Shaping a nanobody against citrate lyase acyl carrier protein

An arginine on a helix marks the site on this target, the citrate lyase acyl carrier protein of Sporomusaceae. Tyrosines from the starting nanobody's CDR1 loop lie against it, while the CDR2 and CDR3 loops reach the surrounding, mostly helical surface. All structures and binding outcomes here are computed, not measured.

Target sequence: MVLQTTAQAGTLESSDVMITVSPLPAGSGVEMELTSVVMKQYGEQIRSLMLEMLQEAQLTDVKLLVNDRGALECTLRARLTTALRRSCDEA

Starting binder: QVQLVESGGGLVQAEGSLRLSCLVSGDTIEYYPMGWYRQAPGKQREFVARIGFLGRPEYADSVRGRFTISKDNSKKTLYLQMGSLQPEDTAVYYCRLYALYDYWGQGTQVTVSS

Modelled complex:
């Protein structure tokens, strides 16, 4: 998977998550900013999930902004998947 | 309420083929990795194959080249096409959905006779 542009999915509504993905120059690594209404309880799990999905997508140089409003796992996965697909689309 | 139900197991002769199915009820499988494991009598459950949420497959060395994992998101079904079957492939095969709380099927018996 190769990111072409900055893309976003989701909302800041309750039980949703807003995810923004951007390509970074080669060698940059993953830059993640995570904000969550459940940060103390689930912040580490959310971070690990995001990193695992980026690794599965074979993405090594990515900026990821995650603004979580209490999303369920299925929502987190859906929004990141959609953001990644949108970033790869030539539209 | 996610449930996984395997099917397609049975008795087959060595060098034969079988296709296992795992039907998932309750939710979409599109955004989840899924996999197959197996357990022979007296052995630990072992990894067979996994397909990532983007469709990239991964196989145990013992089945690489003989087995093919695939996932049909619209049918909520995971498949394992097993070819060139040998007696050592005899086991109960389990479907797994990789989530924060993993879901497992009940298993389907595969028996390969010589």

Residues are numbered sequentially along each chain, without an antibody scheme, making that arginine target Arg77. Every change is in the binder, and each design is built from and compared with the running best.

Binder Leu100 in CDR3 touches target Glu73 and makes a backbone hydrogen bond to it. Would Leu100Trp lose grip on the target? No, its predicted grip tightens, and it becomes the running best. Tryptophan keeps those contacts and also reaches target Gln45, Ile46, Leu49 and Leu76, probably covering a largely hydrophobic patch that leucine leaves open.

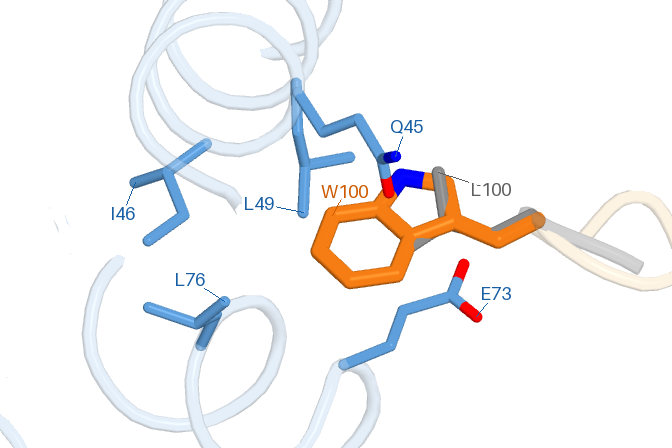
Leu100Trp, with the old side chain gray, the new one orange, and target Gln45, Ile46, Leu49, Glu73 and Leu76 blue. Dashes in these pictures mark polar contacts in a single prediction; a bond that most other predictions lack is treated as absent in the text.

Binder Gly52 in CDR2 grazes target Glu56, and binder Tyr98 in CDR3 grazes target Arg77. What is the net effect of Gly52Pro + Tyr98Glu? A large loss in predicted binding. The proline rests on target Glu56, and the new glutamate sits near that same negative charge while making a backbone hydrogen bond to target Arg77. CDR2 loses its packing on target Ala57 and Gln58. Repulsion, loop distortion or both could be responsible.

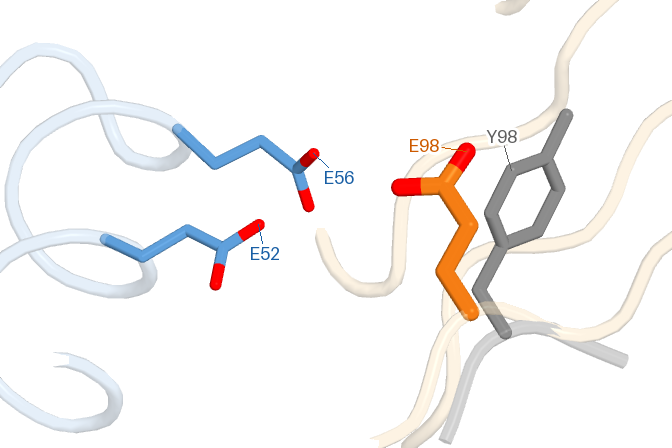
Tyr98Glu with target Glu52 and Glu56.

Binder Pro33 in CDR1 lightly touches target Glu56 and Arg77. What verdict does Pro33Leu earn? Strongly unfavourable; predicted binding falls steeply. No reliable bound arrangement emerges, perhaps because proline's rigid ring sets the shape of the loop.

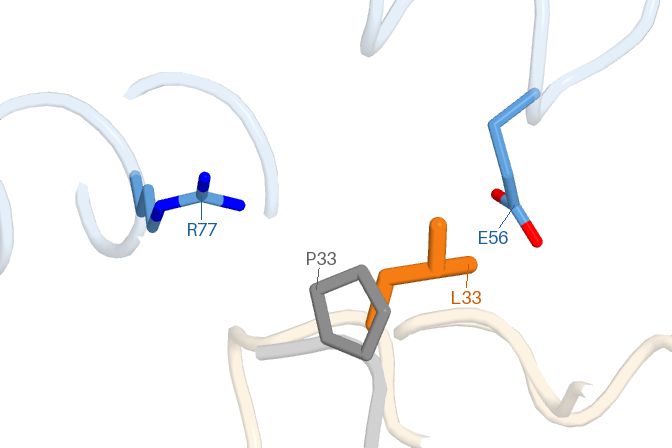
Pro33Leu with target Glu56 and Arg77.

Binder Arg50 in CDR2 forms a salt bridge with target Glu56. Does Arg50His impair binding? Yes, modelled binding is impaired. Histidine, shorter and mostly uncharged, hardly reaches the glutamate, so the missing bridge is the likely cost.

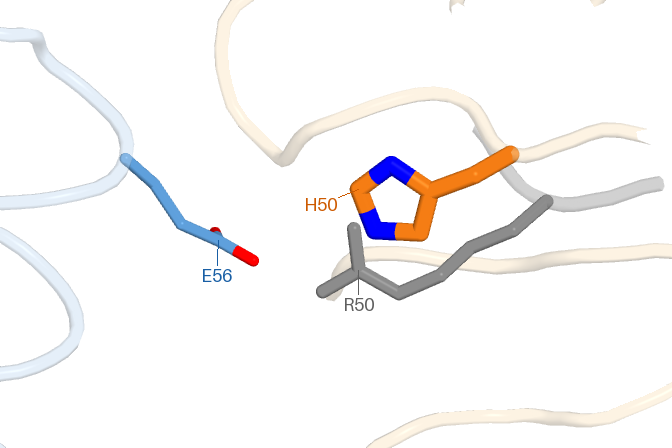
Arg50His with target Glu56.

Binder Tyr32 in CDR1 lies against target Cys74 and Arg77. Is binding with Tyr32His tighter, looser or the same? Looser, by prediction. Histidine stays on the arginine but leaves the cysteine, suggesting that the smaller ring covers too little surface.

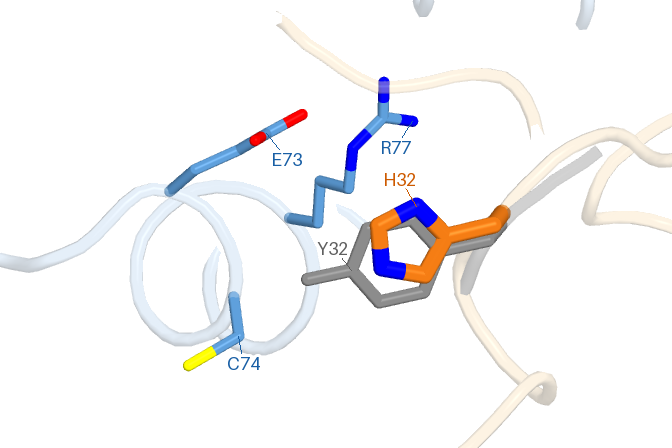
Tyr32His with target Glu73, Cys74 and Arg77.

Binder Tyr101 in CDR3 has no lasting contact with the target. Would Tyr101Asn loosen the grip? No, the computed grip tightens, and the change is carried forward. Asparagine makes no lasting contact either, so the contacts do not explain the gain.

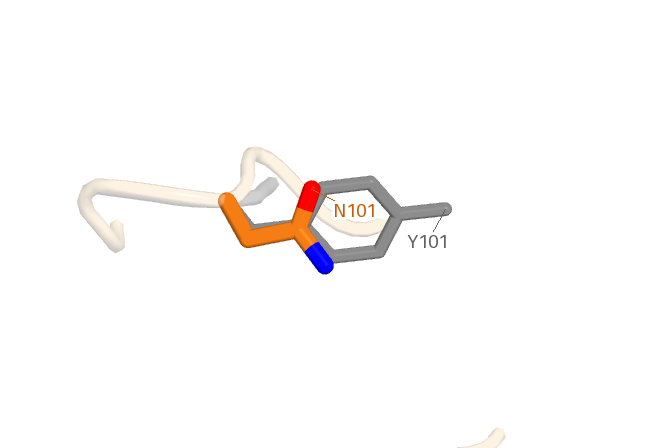
Tyr101Asn, with no target residue near enough to draw.

Binder Glu58 in CDR2 does not consistently touch the target. What is the net effect of Glu58Gln? Essentially none on predicted binding, so the running best stands. Glutamine also stays clear, and the charge here seems to matter little.

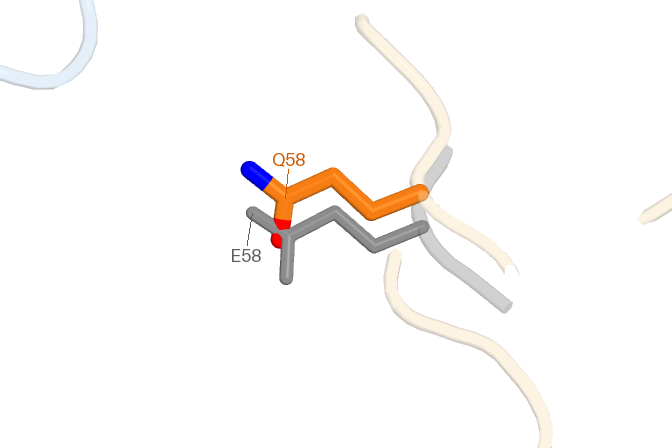
Glu58Gln, with no target residue close enough to show.

Binder Tyr98 makes a backbone hydrogen bond to target Arg77, while binder Trp100 covers target Gln45, Leu49, Glu73 and Leu76. What is the verdict on Tyr98Phe + Trp100Leu? Unfavourable; predicted binding goes down. Both positions keep their backbone bonds, but leucine touches only target Glu73. Undoing the earlier tryptophan gain probably contributes, while the phenylalanine's own effect is unknown.

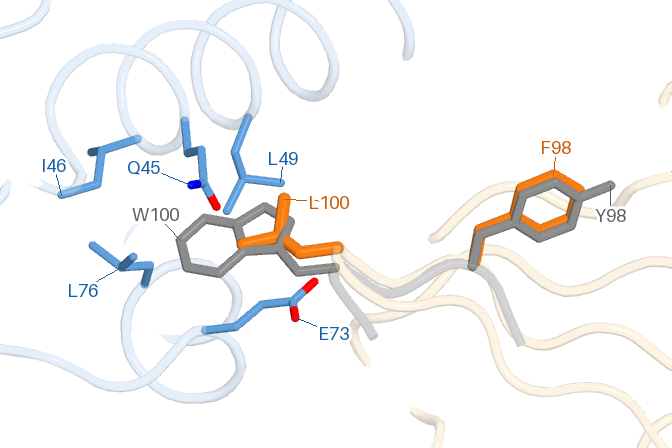
Tyr98Phe + Trp100Leu with target Gln45, Ile46, Leu49, Glu73 and Leu76.

Binder Arg56 in CDR2 hydrogen-bonds to the backbone of target Glu56. Does Arg56Asn impair binding? No; modelled binding is left about intact, and the running best is unchanged. Asparagine has no persistent contact, and the salt bridge from binder Glu30 to target Arg85 also disappears, so neither lost interaction appears essential.

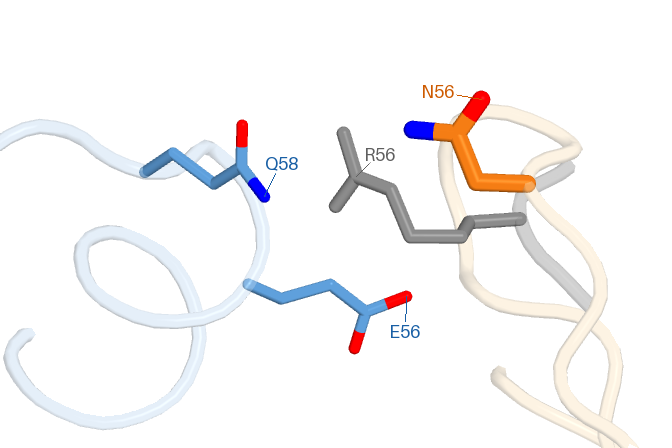
Arg56Asn with target Glu56 and Gln58.

Binder Arg56 thus retains its bond to the backbone of target Glu56. Does Arg56Pro give tighter, looser or the same binding? Far looser, as computed. Proline only brushes target Gln58. Since asparagine gives up the same bond harmlessly, the likelier problem is proline's constraint on the binder's backbone.

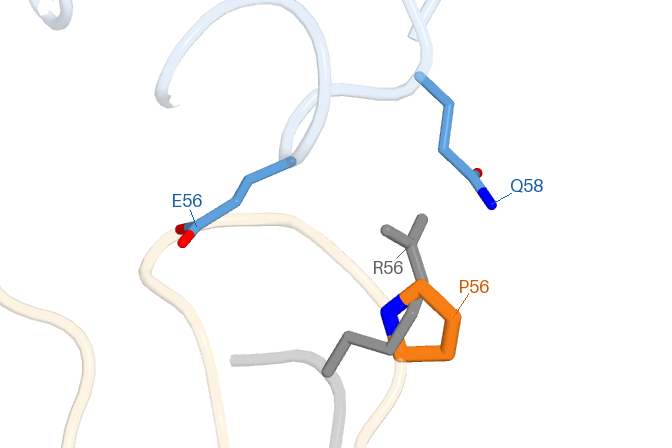
Arg56Pro with target Glu56 and Gln58.

Binder Tyr31 in CDR1 lies across target Arg77, Ala78 and Thr81, with a backbone hydrogen bond to the arginine. Would Tyr31Lys lose grip? Yes, its predicted grip loosens greatly, and its placement on the target becomes uncertain. Lysine removes the ring and would bring positive charge near target Arg77, plausibly a double penalty.

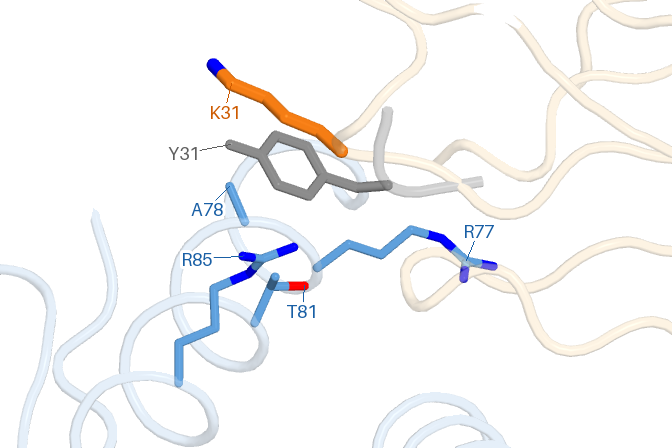
Tyr31Lys with target Arg77, Ala78, Thr81 and Arg85.

Binder Phe53 in CDR2 nestles against target Met53, Glu56 and Thr81. What is the net effect of Phe53Arg? A large loss in computed binding. There is no trustworthy complex to inspect, but a charged side chain probably suits this partly nonpolar spot much less than an aromatic ring.

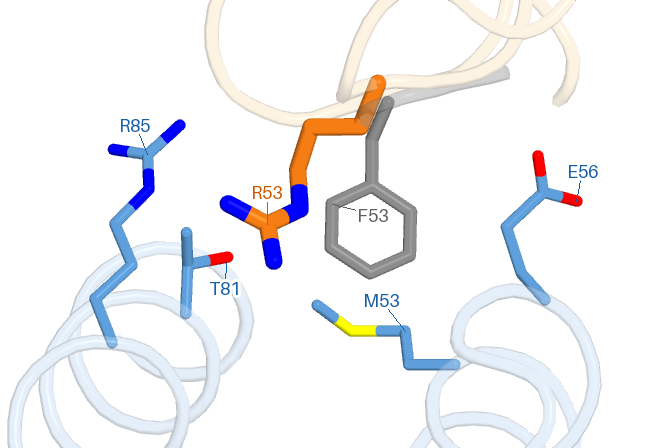
Phe53Arg, laid onto the earlier design's pose, with target Met53, Glu56, Thr81 and Arg85.

Binder Glu58 has no regular target partner, and binder Ala99 in CDR3 just brushes target Glu73. What verdict does Glu58Gln + Ala99Ser earn? Favourable; predicted binding goes up, and both changes join the running best. Glutamine remains unengaged, while serine lightly touches target Glu73 and Arg77. Glu58Gln alone is neutral, which points to the serine or the combination. A hydroxyl may suit these charged neighbours, though such faint contacts explain little.

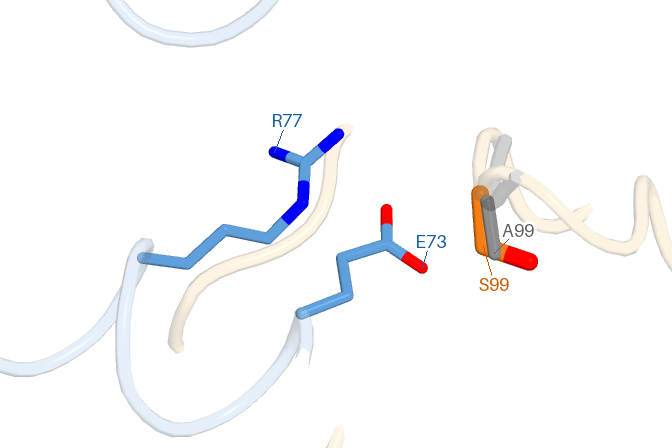
Ala99Ser with target Glu73 and Arg77.

Binder Tyr32 covers target Glu73, Cys74 and Arg77, and binder Arg56 bonds to the backbone of target Glu56 and leans on target Gln58. Does Tyr32Glu + Arg56Lys impair binding? Yes, severely, in the prediction. Glutamate keeps only target Arg77, and lysine scarcely meets target Gln58. Binder Phe53 gains a backbone bond to target Glu56 and contact with target Leu84, but binder Glu30 loses its salt bridge and binder Tyr31 its backbone bond. Losing the ring may unsettle CDR1, although the two changes cannot be separated.

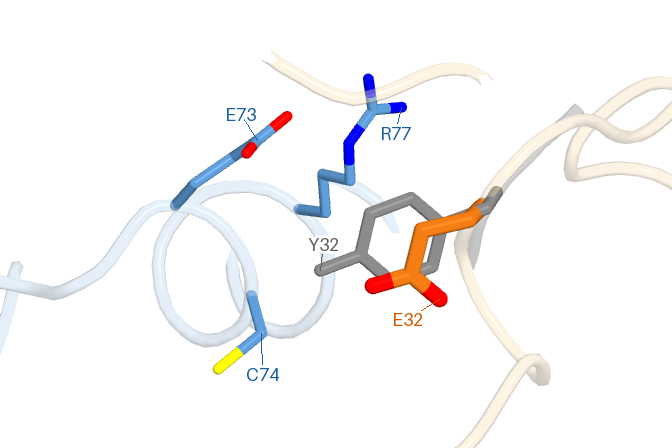
Tyr32Glu with target Glu73, Cys74 and Arg77.

Binder Tyr31 spans target Arg77, Ala78 and Thr81. Is binding with Tyr31Gly tighter, looser or the same? Looser, as modelled. Glycine keeps the backbone bond to target Arg77, but the ring's packing is gone and binder Trp100 leaves target Ile46. New contacts from binder Asp27, Glu30 and Phe53 to target Cys74, Thr81 and Leu84, respectively, apparently fail to compensate.

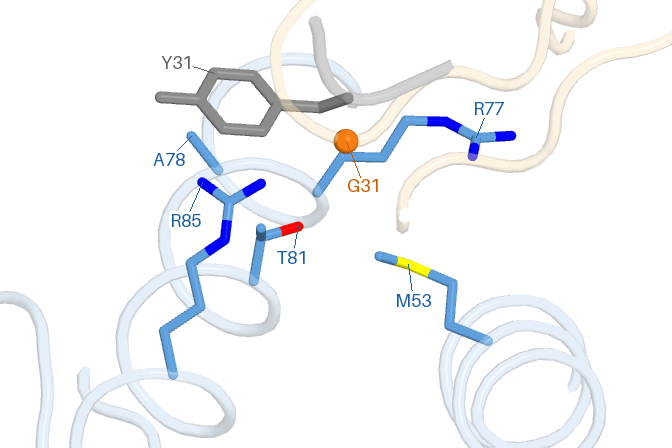
Tyr31Gly with target Met53, Arg77, Ala78, Thr81 and Arg85.

In the current running best, binder Arg56 touches target Gln58 and bonds to the backbone of target Glu56. Would Arg56Pro lose grip in this setting? Yes, the predicted grip again loosens greatly. Proline holds no stable contact, and the repeated result supports the idea that this backbone cannot accommodate it.

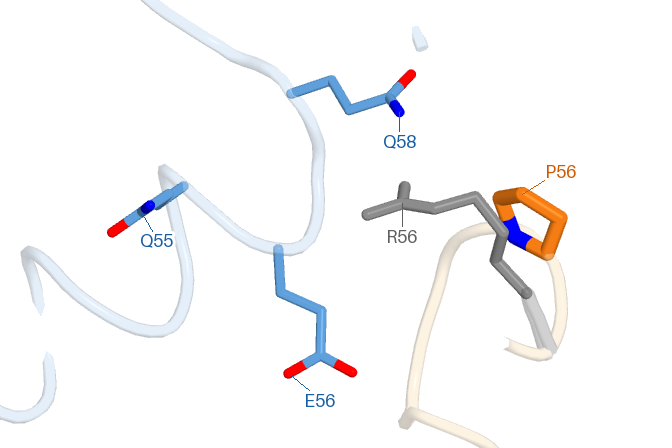
Arg56Pro with target Gln55, Glu56 and Gln58.

Binder Leu54 in CDR2 rests against target Met1 and Ala57. What is the net effect of Leu54Phe? A net loss in predicted binding. Phenylalanine keeps both partners and adds target Thr81 and Leu84, yet binder Trp100 loses target Ile46. The extra bulk may shift the binder at the expense of CDR3.

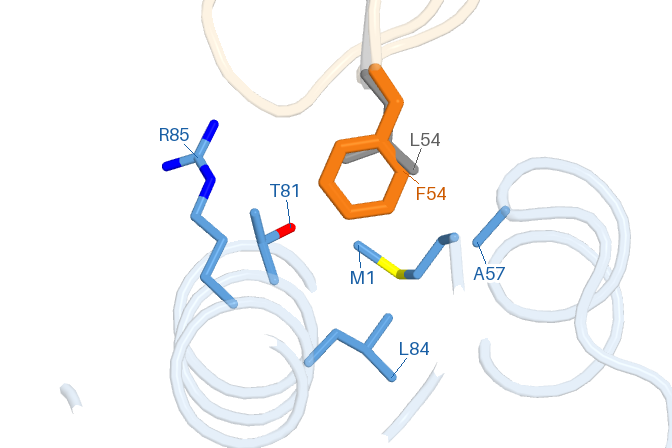
Leu54Phe with target Met1, Ala57, Thr81, Leu84 and Arg85.

Binder Tyr32 sits over target Glu73, Cys74 and Arg77. What is the verdict on Tyr32Asp? Strongly unfavourable; computed binding drops sharply. Aspartate forms a salt bridge with target Arg77, but the ring's packing vanishes, along with binder Glu30's salt bridge and binder Tyr31's backbone bond. As the histidine and glutamate designs also suggest, broad coverage seems to matter more here than charge pairing.

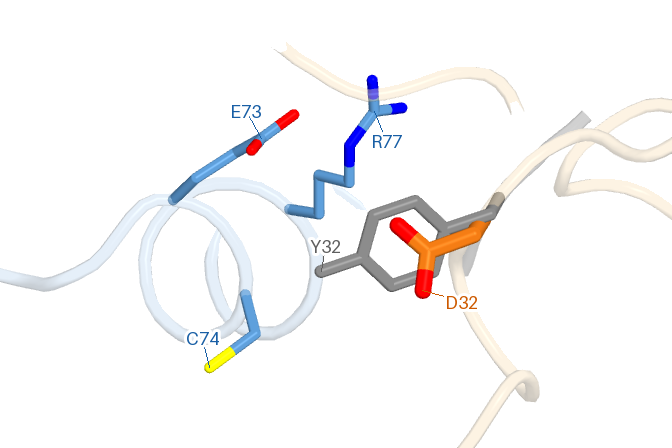
Tyr32Asp with target Glu73, Cys74 and Arg77.

The best design overall carries Glu58Gln + Ala99Ser + Leu100Trp + Tyr101Asn. Its predicted binding is far better than the starting binder's, and its interface is modelled with confidence.

Final binder: QVQLVESGGGLVQAEGSLRLSCLVSGDTIEYYPMGWYRQAPGKQREFVARIGFLGRPQYADSVRGRFTISKDNSKKTLYLQMGSLQPEDTAVYYCRLYSWNDYWGQGTQVTVSS

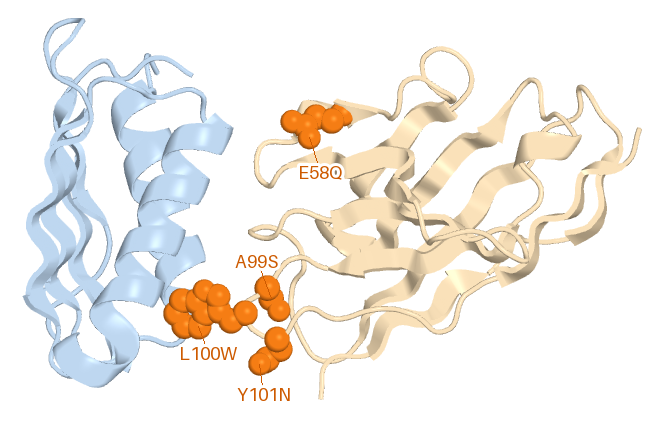
The whole final complex, with the target pale blue, the binder pale orange and the side chains that differ from the start as orange spheres.

What does this target want from a binder? The predictions favour aromatic side chains laid against its helices. Binder Tyr31 and Tyr32 gather around target Arg77, binder Phe53 meets target Met53 and Thr81, and binder Trp100 reaches the hydrophobic patch at target Ile46, Leu49 and Leu76. They also favour a long, positive side chain at binder position 50 to pair with target Glu56, leucine over phenylalanine at binder position 54, and proline kept at binder position 33. Binder Asn101, and Ser99 together with Gln58, are favoured for reasons the contacts leave unclear.

The predictions argue against trading the binder's interface rings for charged or smaller residues, and against proline at binder position 56, where asparagine is tolerated. A new salt bridge or added contact seems a poor bargain when it costs the aromatic packing already in place.